# Fitting a nanobody to a Bdellovibrio YheU family protein

The surface this nanobody covers is largely hydrophobic, formed by helices, strands and loops of a YheU family protein from Bdellovibrio. All structures here are computed, and each substitution's effect is inferred from prediction rather than measured.

Target: MASEKRIALTNFVEIPMTALSDSILSGFIESFVRHHYPSSSESILIQKAIEVRTEIQNKELLIYFDLSDDTVHLIRAAKAYKKAL

Starting nanobody: QVQLQESGGGLVQAGGSLRLSCAGSGRFDDIAAMAWFRQAPGKEREFVSSIFVEDGATVYRDSVKGRFTIARDNAANAVYLQMNSLKPEDTAVYYCAALDLPRSRTYWGQGTQVTVSS

The two are predicted to dock like this:
Amino acid sequence: MASEKRIALTNFVEIPMTALSDSILSGFIESFVRHHYPSSSESILIQKAIEVRTEIQNKELLIYFDLSDDTVHLIRAAKAYKKAL
Amino acid sequence: QVQLQESGGGLVQAGGSLRLSCAGSGRFDDIAAMAWFRQAPGKEREFVSSIFVEDGATVYRDSVKGRFTIARDNAANAVYLQMNSLKPEDTAVYYCAALDLPRSRTYWGQGTQVTVSS
Repeated sequence: MASEKRIALTNFVEIPMTALSDSILSGFIESFVRHHYPSSSESILIQKAIEVRTEIQNKELLIYFDLSDDTVHLIRAAKAYKKAL
Repeated sequence: QVQLQESGGGLVQAGGSLRLSCAGSGRFDDIAAMAWFRQAPGKEREFVSSIFVEDGATVYRDSVKGRFTIARDNAANAVYLQMNSLKPEDTAVYYCAALDLPRSRTYWGQGTQVTVSS
């Protein structure tokens, strides 16, 4: 049976992409991919950025602001915490 | 670089109202949201309310819904918190925050004290 990571939603605020300008969303995605793929070529970073944007648009990735330490996360929607345990 | 300055705190009786203001200066091009947080003595800082710059959507902590209203002046880099029906448990230092989402950086003000007496 596959184990799923659980993410508590009680201390997070979702940032919907509709609340962001295209400039701010693009800037966030570029910063994210550069942080997570720091040794990659520019062409690879561009490809990763397109993939991340597509996944956010398709609601496969969610943007969350963590209220406890004021950081931002990208979290797989399938791995989002469900309270019914 | 973003700088935030809160004002409007003070002493008020329970059931009363206060309006907090937060004046922003500096470069706000990448600010996705402005927010209010609060911290009571001996407690962790907690979220109160936020407003998103692009579409004006608002979020409230459950315990303040219907009592507090966040608003933003679109022409200025300012955010306000109208606090009605205040309770002693609302006593805290209130902080203004601005989220630079591309840089994953939050800017904080110095805080303003709100004290609600019974």

Numbering is sequential along each chain, not an antibody scheme. Substituted residues belong to the binder, and the residues they touch belong to the target. Each round starts from, and is compared with, the baseline: the best design so far.

## Round 1

Q: Ala32 (CDR1) rests on target Ile24, Glu54 (CDR2) on Ala19, Leu20 and Ser21, and Leu99 (CDR3) on Phe65. Would you keep Ala32 to Glu, Glu54 to Met and Leu99 to Glu?

A: Drop them; predicted binding suffers badly. No reliable pose emerges, perhaps because burying carboxylates against hydrophobic residues is costly.

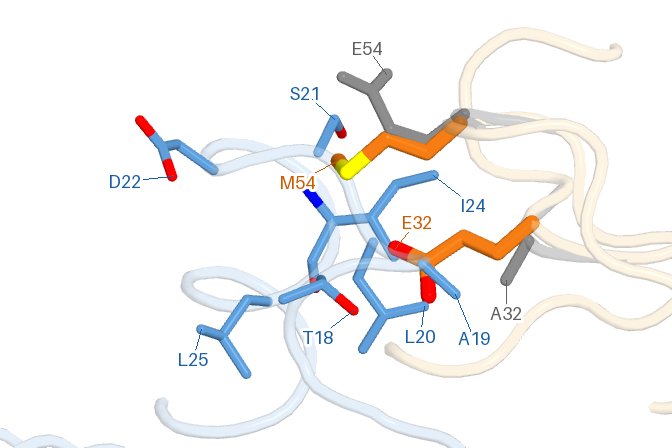
Glu54 to Met and Ala32 to Glu, overlaid on the earlier pose near Ala19 and Ile24, with old side chains gray, new ones orange and target residues blue. Dashes in these pictures mark polar contacts in a single prediction; the description keeps to bonds found in a majority of the models.

## Round 2

Q: Val59 (CDR2) touches Val13. Pro102 (CDR3) touches Ile24 and Gly27, its backbone hydrogen-bonding to Ser31. True or false: Val59 to Phe with Pro102 to Thr changes binding very little.

A: False; predicted binding deteriorates and the pose is uncertain. Phenylalanine's bulk or threonine's polarity could be responsible.

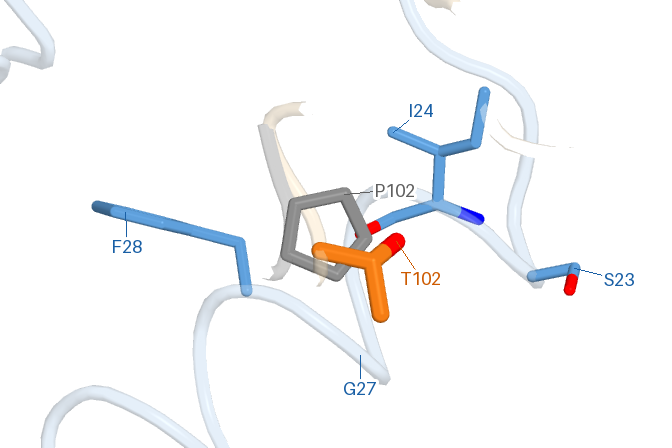
Pro102 to Thr, overlaid on the earlier pose near Ile24 and Gly27.

## Round 3

Q: Leu101 (CDR3) nestles among Leu20, Ile24, Phe28 and Val72, while Ser104 grazes Phe28. With Glu54 to Gly, Leu101 to Lys, Pro102 to Thr and Ser104 to Thr, would binding strengthen?

A: No, it is predicted to weaken greatly, with no dependable pose. Lysine's charge probably suits that hydrophobic cluster poorly.

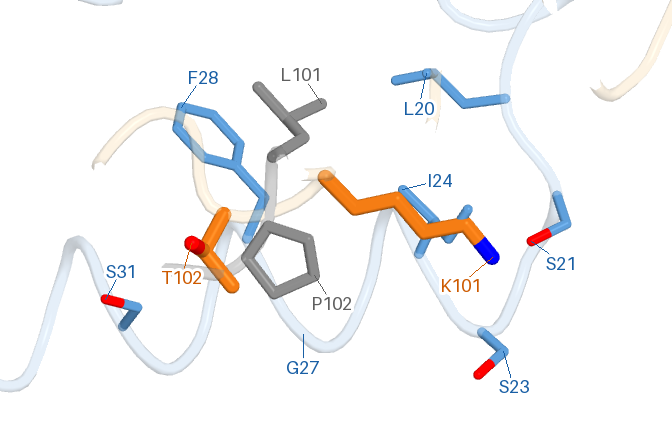
Leu101 to Lys and Pro102 to Thr, overlaid on the earlier pose near Ile24 and Phe28.

## Round 4

Q: In CDR2, Phe52 lies on Ile15 and Ala19, and Glu54 on Ala19 through Ser21. Is Phe52 to Tyr with Glu54 to His harmful or helpful?

A: Helpful, the prediction suggests, and this becomes the baseline. Tyr52 adds Pro16, while His54 keeps glutamate's contacts. Broader packing or removing a charge may explain the gain.

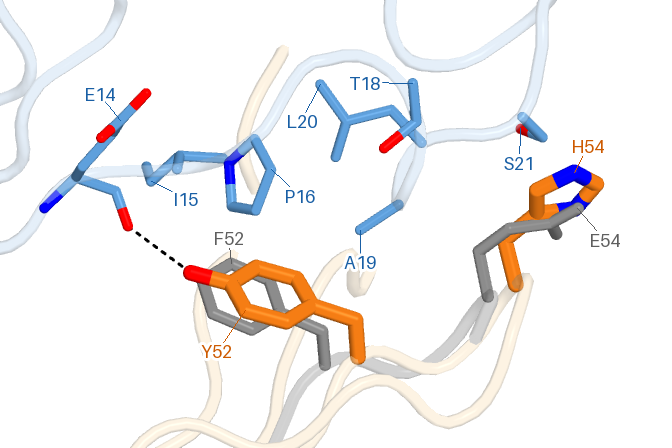
Phe52 to Tyr and Glu54 to His near Pro16 and Ala19.

## Round 5

Q: Asp30 and Ile31 (CDR1) brush Ile24, and Asp55 (CDR2) rests on Ala19. Characterise the outcome of Asp30 to Glu, Ile31 to Pro, Asp55 to Val and Leu101 to Val.

A: Severely impaired predicted binding, without a trustworthy pose. Proline may distort CDR1, and valine may underfill leucine's place.

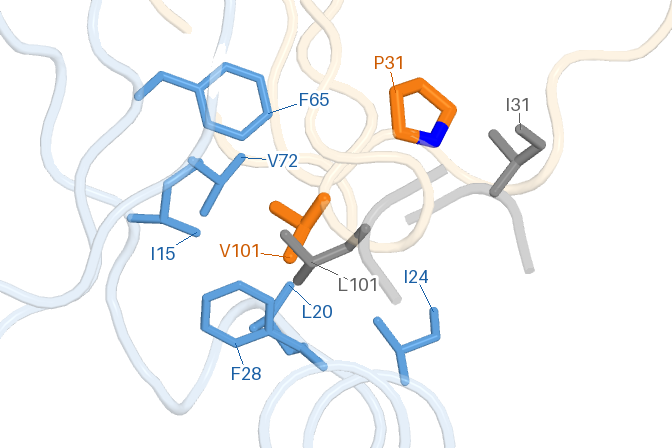
Leu101 to Val and Ile31 to Pro near Ile24 and Phe28.

## Round 6

Q: Leu99 currently touches Phe65 and Val72. Will Leu99 to Ile, with Asp30 to Glu beside Ile24, let the binder engage more strongly?

A: No, far less strongly in the model. Ile99 loses Val72, and Glu30 still only skims Ile24. These modest changes don't explain so large a drop.

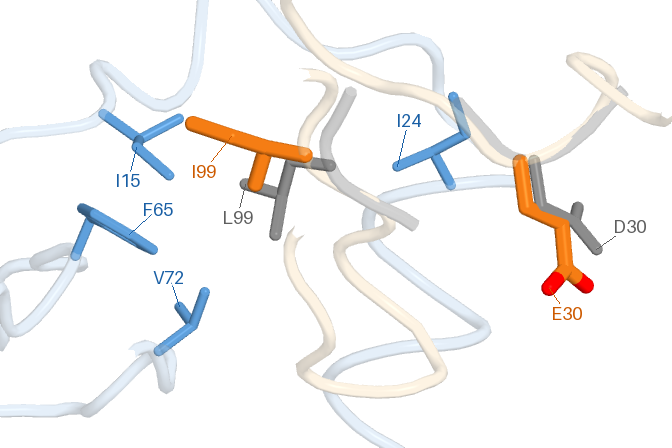
Leu99 to Ile and Asp30 to Glu near Phe65, Val72 and Ile24.

## Round 7

Q: Tyr52 covers Ile15, Pro16 and Ala19, which Ala57 (CDR2) also brushes. Would you keep Asp30 to Ser, Tyr52 to Phe and Ala57 to Asp?

A: Either way; predicted binding barely shifts, so the baseline stays. Phe52 loses Pro16, Asp57 has no steady contact, and binder Ala32 leaves Ile24. Tyrosine's hydroxyl seems dispensable here.

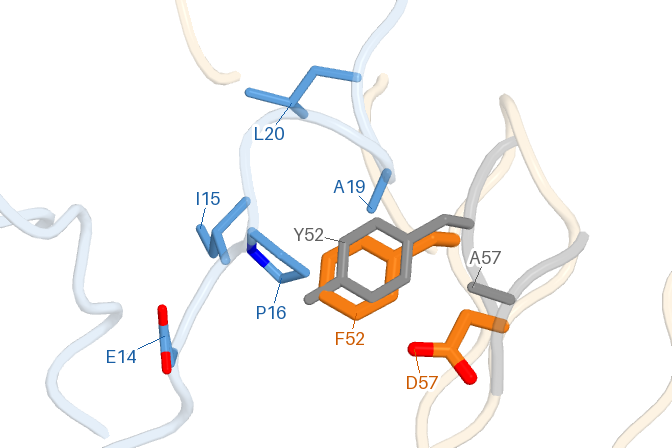
Tyr52 to Phe and Ala57 to Asp near Pro16 and Ala19.

## Round 8

Q: Ala32 sits against Ile24, and Thr106 (CDR3) grazes Phe65 and Asp70. True or false: Ala32 to Tyr, His54 to Met, Ala57 to Asp and Thr106 to Met change binding very little.

A: False; predicted binding deteriorates sharply, leaving no clear pose. Larger side chains at 32 and 106 may crowd the interface.

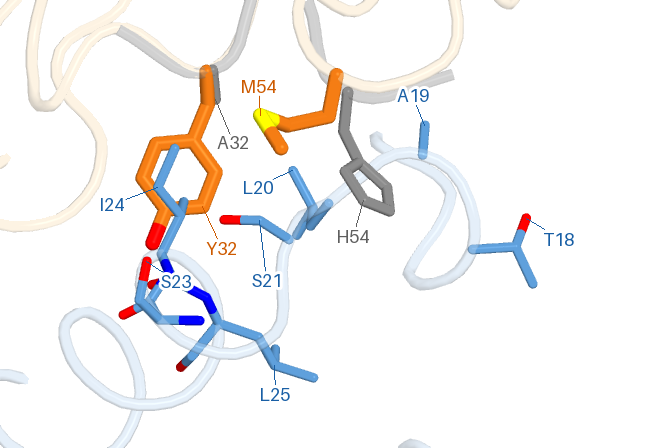
His54 to Met and Ala32 to Tyr, overlaid on the earlier pose near Ala19 and Ile24.

## Round 9

Q: Asp30 skims Ile24, part of the cluster around Leu101. With Asp30 to Arg and Leu101 to Val, would binding strengthen?

A: No, it is expected to weaken. Both positions keep their partners, and binder Phe47, Arg61 and Asp62 even gain target Leu85. The contacts don't explain the loss, though shorter valine may fit less snugly.

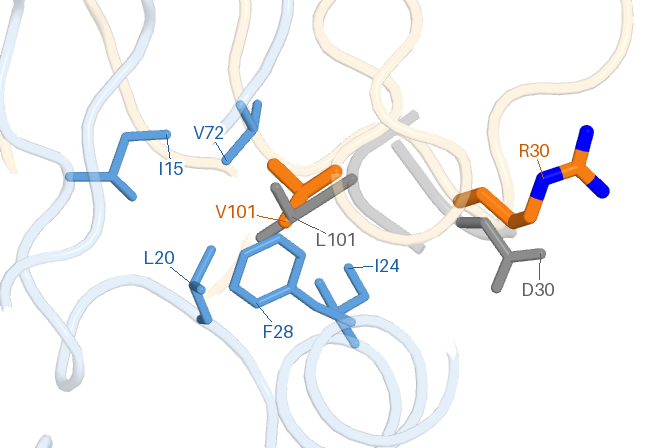
Leu101 to Val and Asp30 to Arg near Ile24 and Phe28.

## Round 10

Q: Tyr52 and Leu101 both meet hydrophobic residues, and Thr106 lightly touches Phe65. Is combining Tyr52 to His, Leu101 to Gly and Thr106 to Pro harmful or helpful?

A: Very harmful, by prediction, and no convincing pose forms. Glycine presumably leaves a cavity, and proline may strain CDR3.

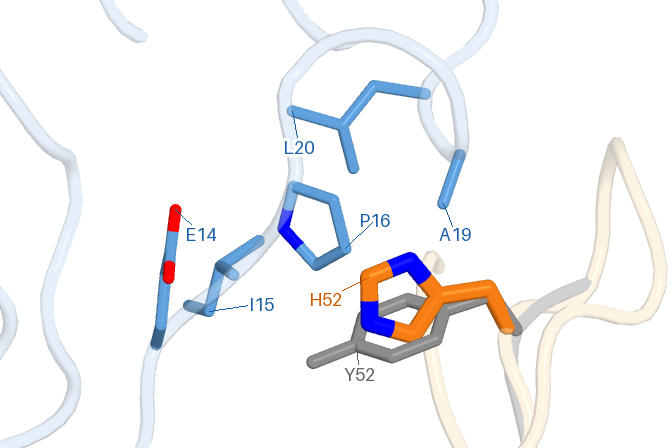
Tyr52 to His, overlaid on the earlier pose near Ile15 and Pro16.

## Round 11

Q: Val53 (CDR2) has no steady contact, Pro102 meets Ile24, Gly27 and Ser31, and Thr106 grazes Phe65 and Asp70. Characterise Val53 to Phe, Pro102 to Ile and Thr106 to Ala.

A: Improved predicted binding, giving a new baseline. Phe53 still lacks a steady partner. Ile102 loses Ile24 but keeps Gly27 and the Ser31 bond, and Ala106 settles on Phe65. Binder Leu99 and Leu101 gain Ile15, and framework Trp108 gains Phe65, suggesting CDR3 seats more closely.

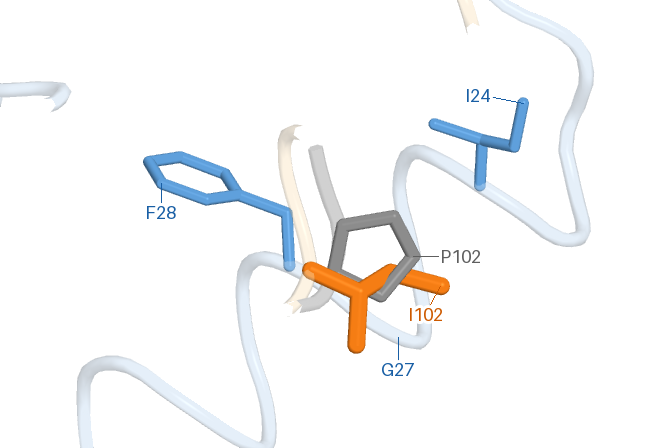
Pro102 to Ile near Ile24 and Gly27.

## Round 12

Q: His54 covers Ala19 through Ser21, and Arg105 (CDR3) brushes Asp70. Will Asp30 to Ile, His54 to Val and Arg105 to Asn let the binder engage more strongly?

A: No, much less strongly in the prediction, with the pose unresolved. Valine may be too short, and any attraction between Arg105 and Asp70 would vanish.

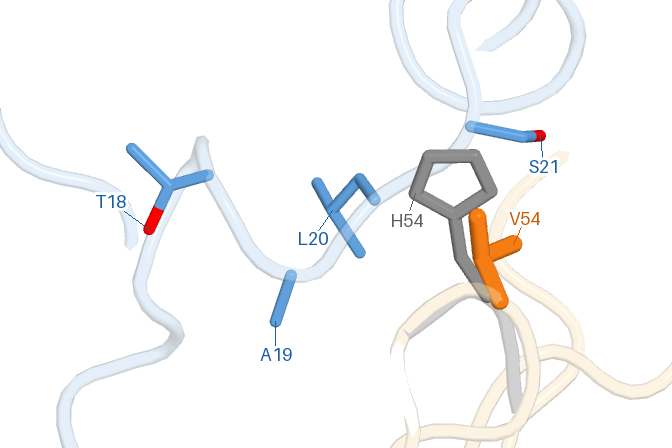
His54 to Val, overlaid on the earlier pose near Ala19 and Ser21.

## Round 13

Q: Ala32 and Leu101 share Ile24, while Ile102 lies on Gly27 and bonds to Ser31. Would you keep Asp30 to Glu, Ala32 to Val, Leu101 to Ile and Ile102 to Val?

A: Drop them; modelled binding suffers heavily and the pose shifts. Val32 adds Leu20, Ile101 loses Ile24, and Val102 trades Gly27 and Ser31 for Ile24. Binder Phe37 and Trp108 leave Phe65, despite new CDR2 hydrogen bonds to Glu14 and Thr18. Branching near the backbone at 32 and 101 may disturb the fit.

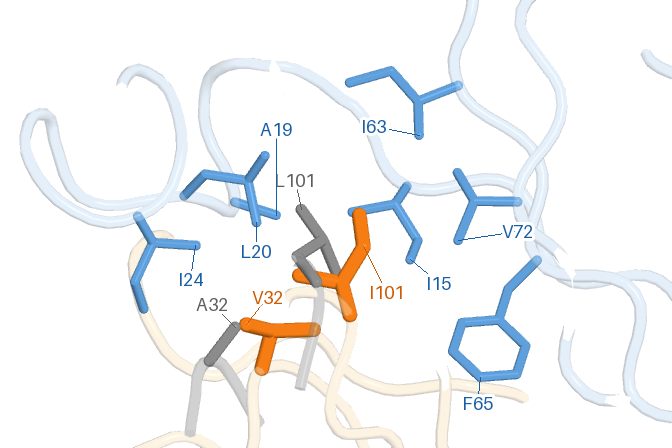
Leu101 to Ile and Ala32 to Val near Leu20 and Ile24.

## Round 14

Q: Tyr52, His54 and Asp55 all touch Ala19. True or false: Tyr52 to Ser, His54 to Asn, Asp55 to Glu and Leu101 to Ile change binding very little.

A: False; predicted binding falls steeply and no pose is credible. Losing both CDR2 rings probably removes useful packing.

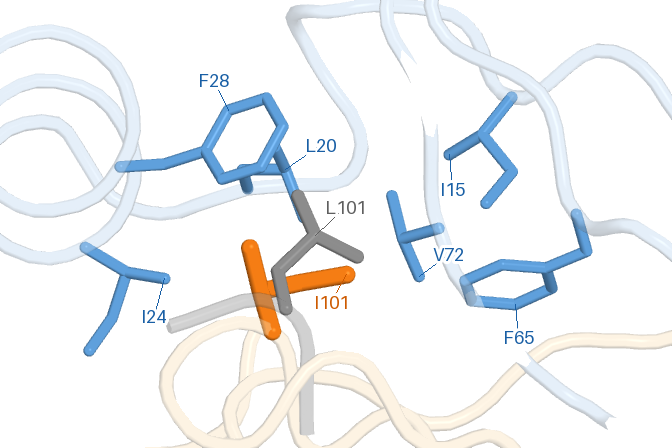
Leu101 to Ile near Leu20 and Phe28.

## Round 15

Q: Leu101 fills the hydrophobic cluster, with Ile102 alongside on Gly27. With Leu101 to Glu and Ile102 to Thr, would binding strengthen?

A: No, the model has it weakening drastically, without a settled pose. Both side chains become more polar, likely a mismatch here.

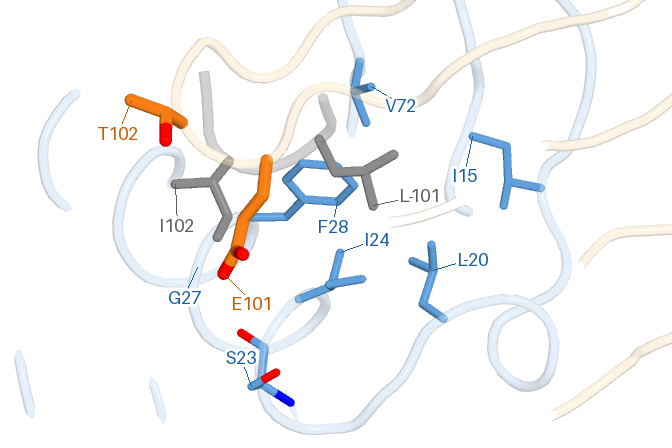
Leu101 to Glu and Ile102 to Thr, overlaid on the earlier pose near Phe28 and Gly27.

## Round 16

Q: Asp55 and Ala57 touch Ala19, Leu99 meets Ile15 and Phe65, and Ser104 hydrogen-bonds to Val72's backbone. Is combining Asp55 to Asn, Ala57 to Leu, Leu99 to Ile and Ser104 to Arg harmful or helpful?

A: Helpful, as computed, and the baseline takes them all. Arg104 stretches across target Phe28, Ser31, Phe32 and His35, hydrogen-bonding to Ser31 and pairing backbones with Val72. Asn55 bonds to Thr18's backbone, and Leu57 covers Pro16 and Ala19. Together these plausibly outweigh Ile99 losing Ile15.

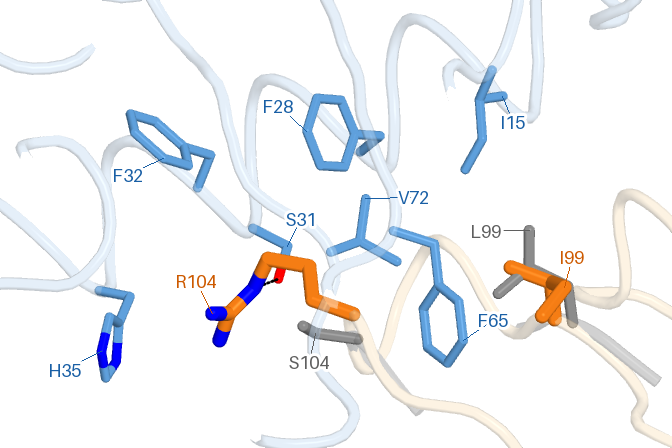
Ser104 to Arg and Leu99 to Ile near Phe32, His35 and Phe65.

## Round 17

Q: Leu57 lies on Pro16 and Ala19, and Arg104 along the helix from Phe28 to His35. Characterise Asp30 to Trp, His54 to Phe, Leu57 to Ile and Arg104 to Glu.

A: Greatly impaired predicted binding. Glu104 retains only Phe28 and the Val72 bond, and Ile57 loses Pro16, while Trp30 and Phe54 gain nothing. Glutamate probably lacks arginine's reach and hydrogen-bond donors.

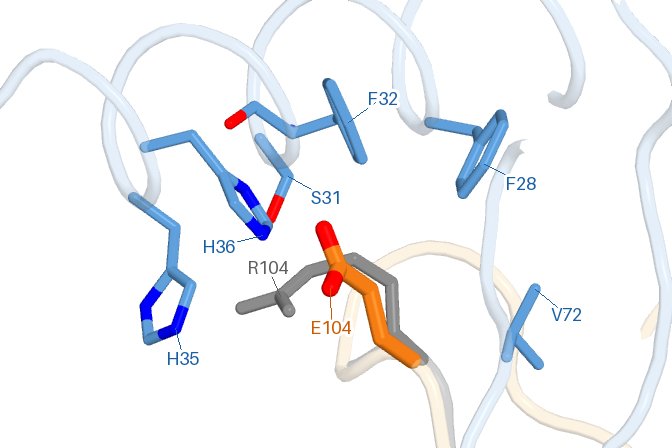
Arg104 to Glu near Phe28, Ser31 and His35.

## Round 18

Q: Tyr52 spans Ile15, Pro16, Ala19 and Leu20, and Arg105 skims Asp70 through Val72. Will Tyr52 to Gly with Arg105 to His let the binder engage more strongly?

A: No, far less strongly by prediction, and the pose is doubtful. Removing the ring likely leaves that hydrophobic patch uncovered.

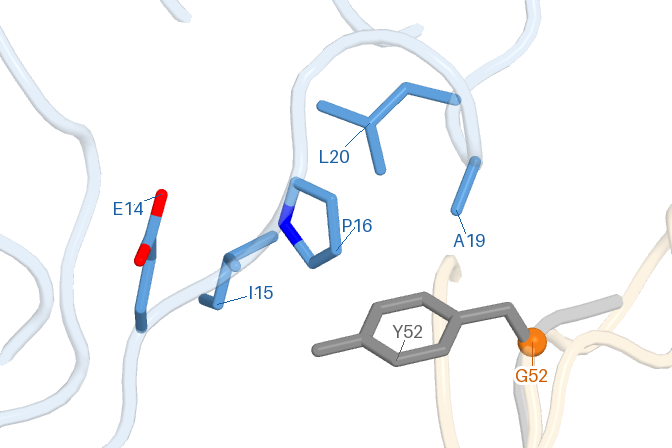
Tyr52 to Gly, overlaid on the earlier pose near Ile15 and Pro16.

## Round 19

Q: Ile99 and Ala106 both rest on Phe65. Would you keep Ala32 to Val, Ile99 to Ser, Leu101 to Tyr and Ala106 to Tyr?

A: Drop them; predicted binding suffers greatly, with no firm pose. The tyrosines may be too bulky, and serine too small and polar.

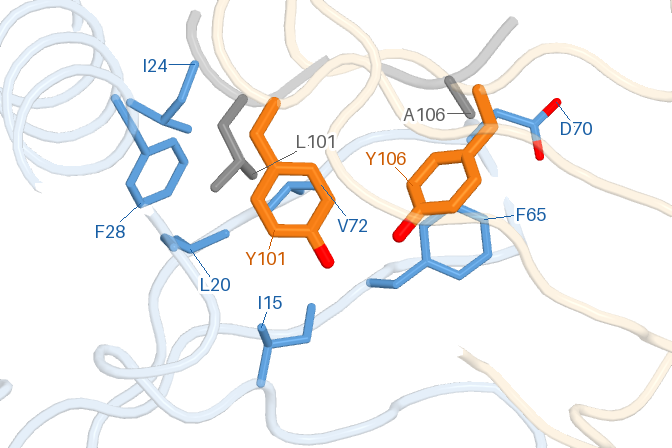
Leu101 to Tyr and Ala106 to Tyr near Phe28 and Phe65.

## What the target wants

The best design comes from round 16 and carries the substitutions of rounds 4 and 11. Its modelled interface is confident, and its predicted binding far exceeds the starting design's.

Final nanobody: QVQLQESGGGLVQAGGSLRLSCAGSGRFDDIAAMAWFRQAPGKEREFVSSIYFHNGLTVYRDSVKGRFTIARDNAANAVYLQMNSLKPEDTAVYYCAAIDLIRRRAYWGQGTQVTVSS

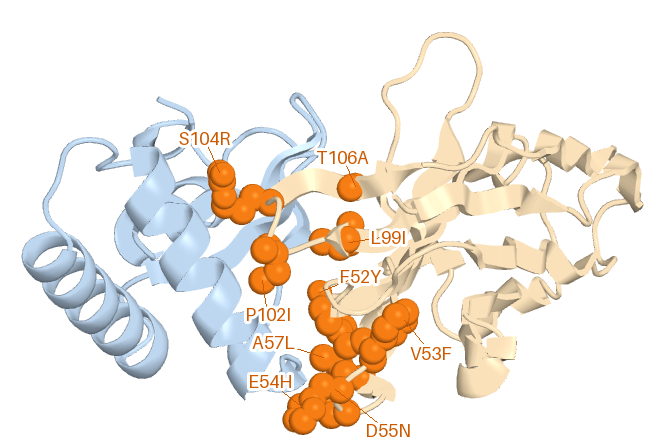
The final complex, with the target pale blue, the binder pale orange and changed side chains as orange spheres.

Substitutions always came in groups, so individual preferences remain inferences. In CDR3, the predictions favor leucine at 101 among target Ile15, Leu20, Ile24, Phe28 and Val72; every variant replacing it fares worse. They also favor a hydrophobic residue at 102, arginine at 104 along the Phe28 to His35 helix, and an aliphatic residue at 99 with alanine at 106 against Phe65.

In CDR2, they favor tyrosine or phenylalanine at 52, histidine at 54, asparagine at 55 and leucine at 57, covering target Ile15 through Ser21. Framework Phe37, Arg45, Phe47 and Trp108, never varied, cover target Val13, Phe65, Leu67 and Asp70.

The predictions argue against charge at 99 or 101, threonine at 102, bulk at 32 or 106, and removing the ring at 52.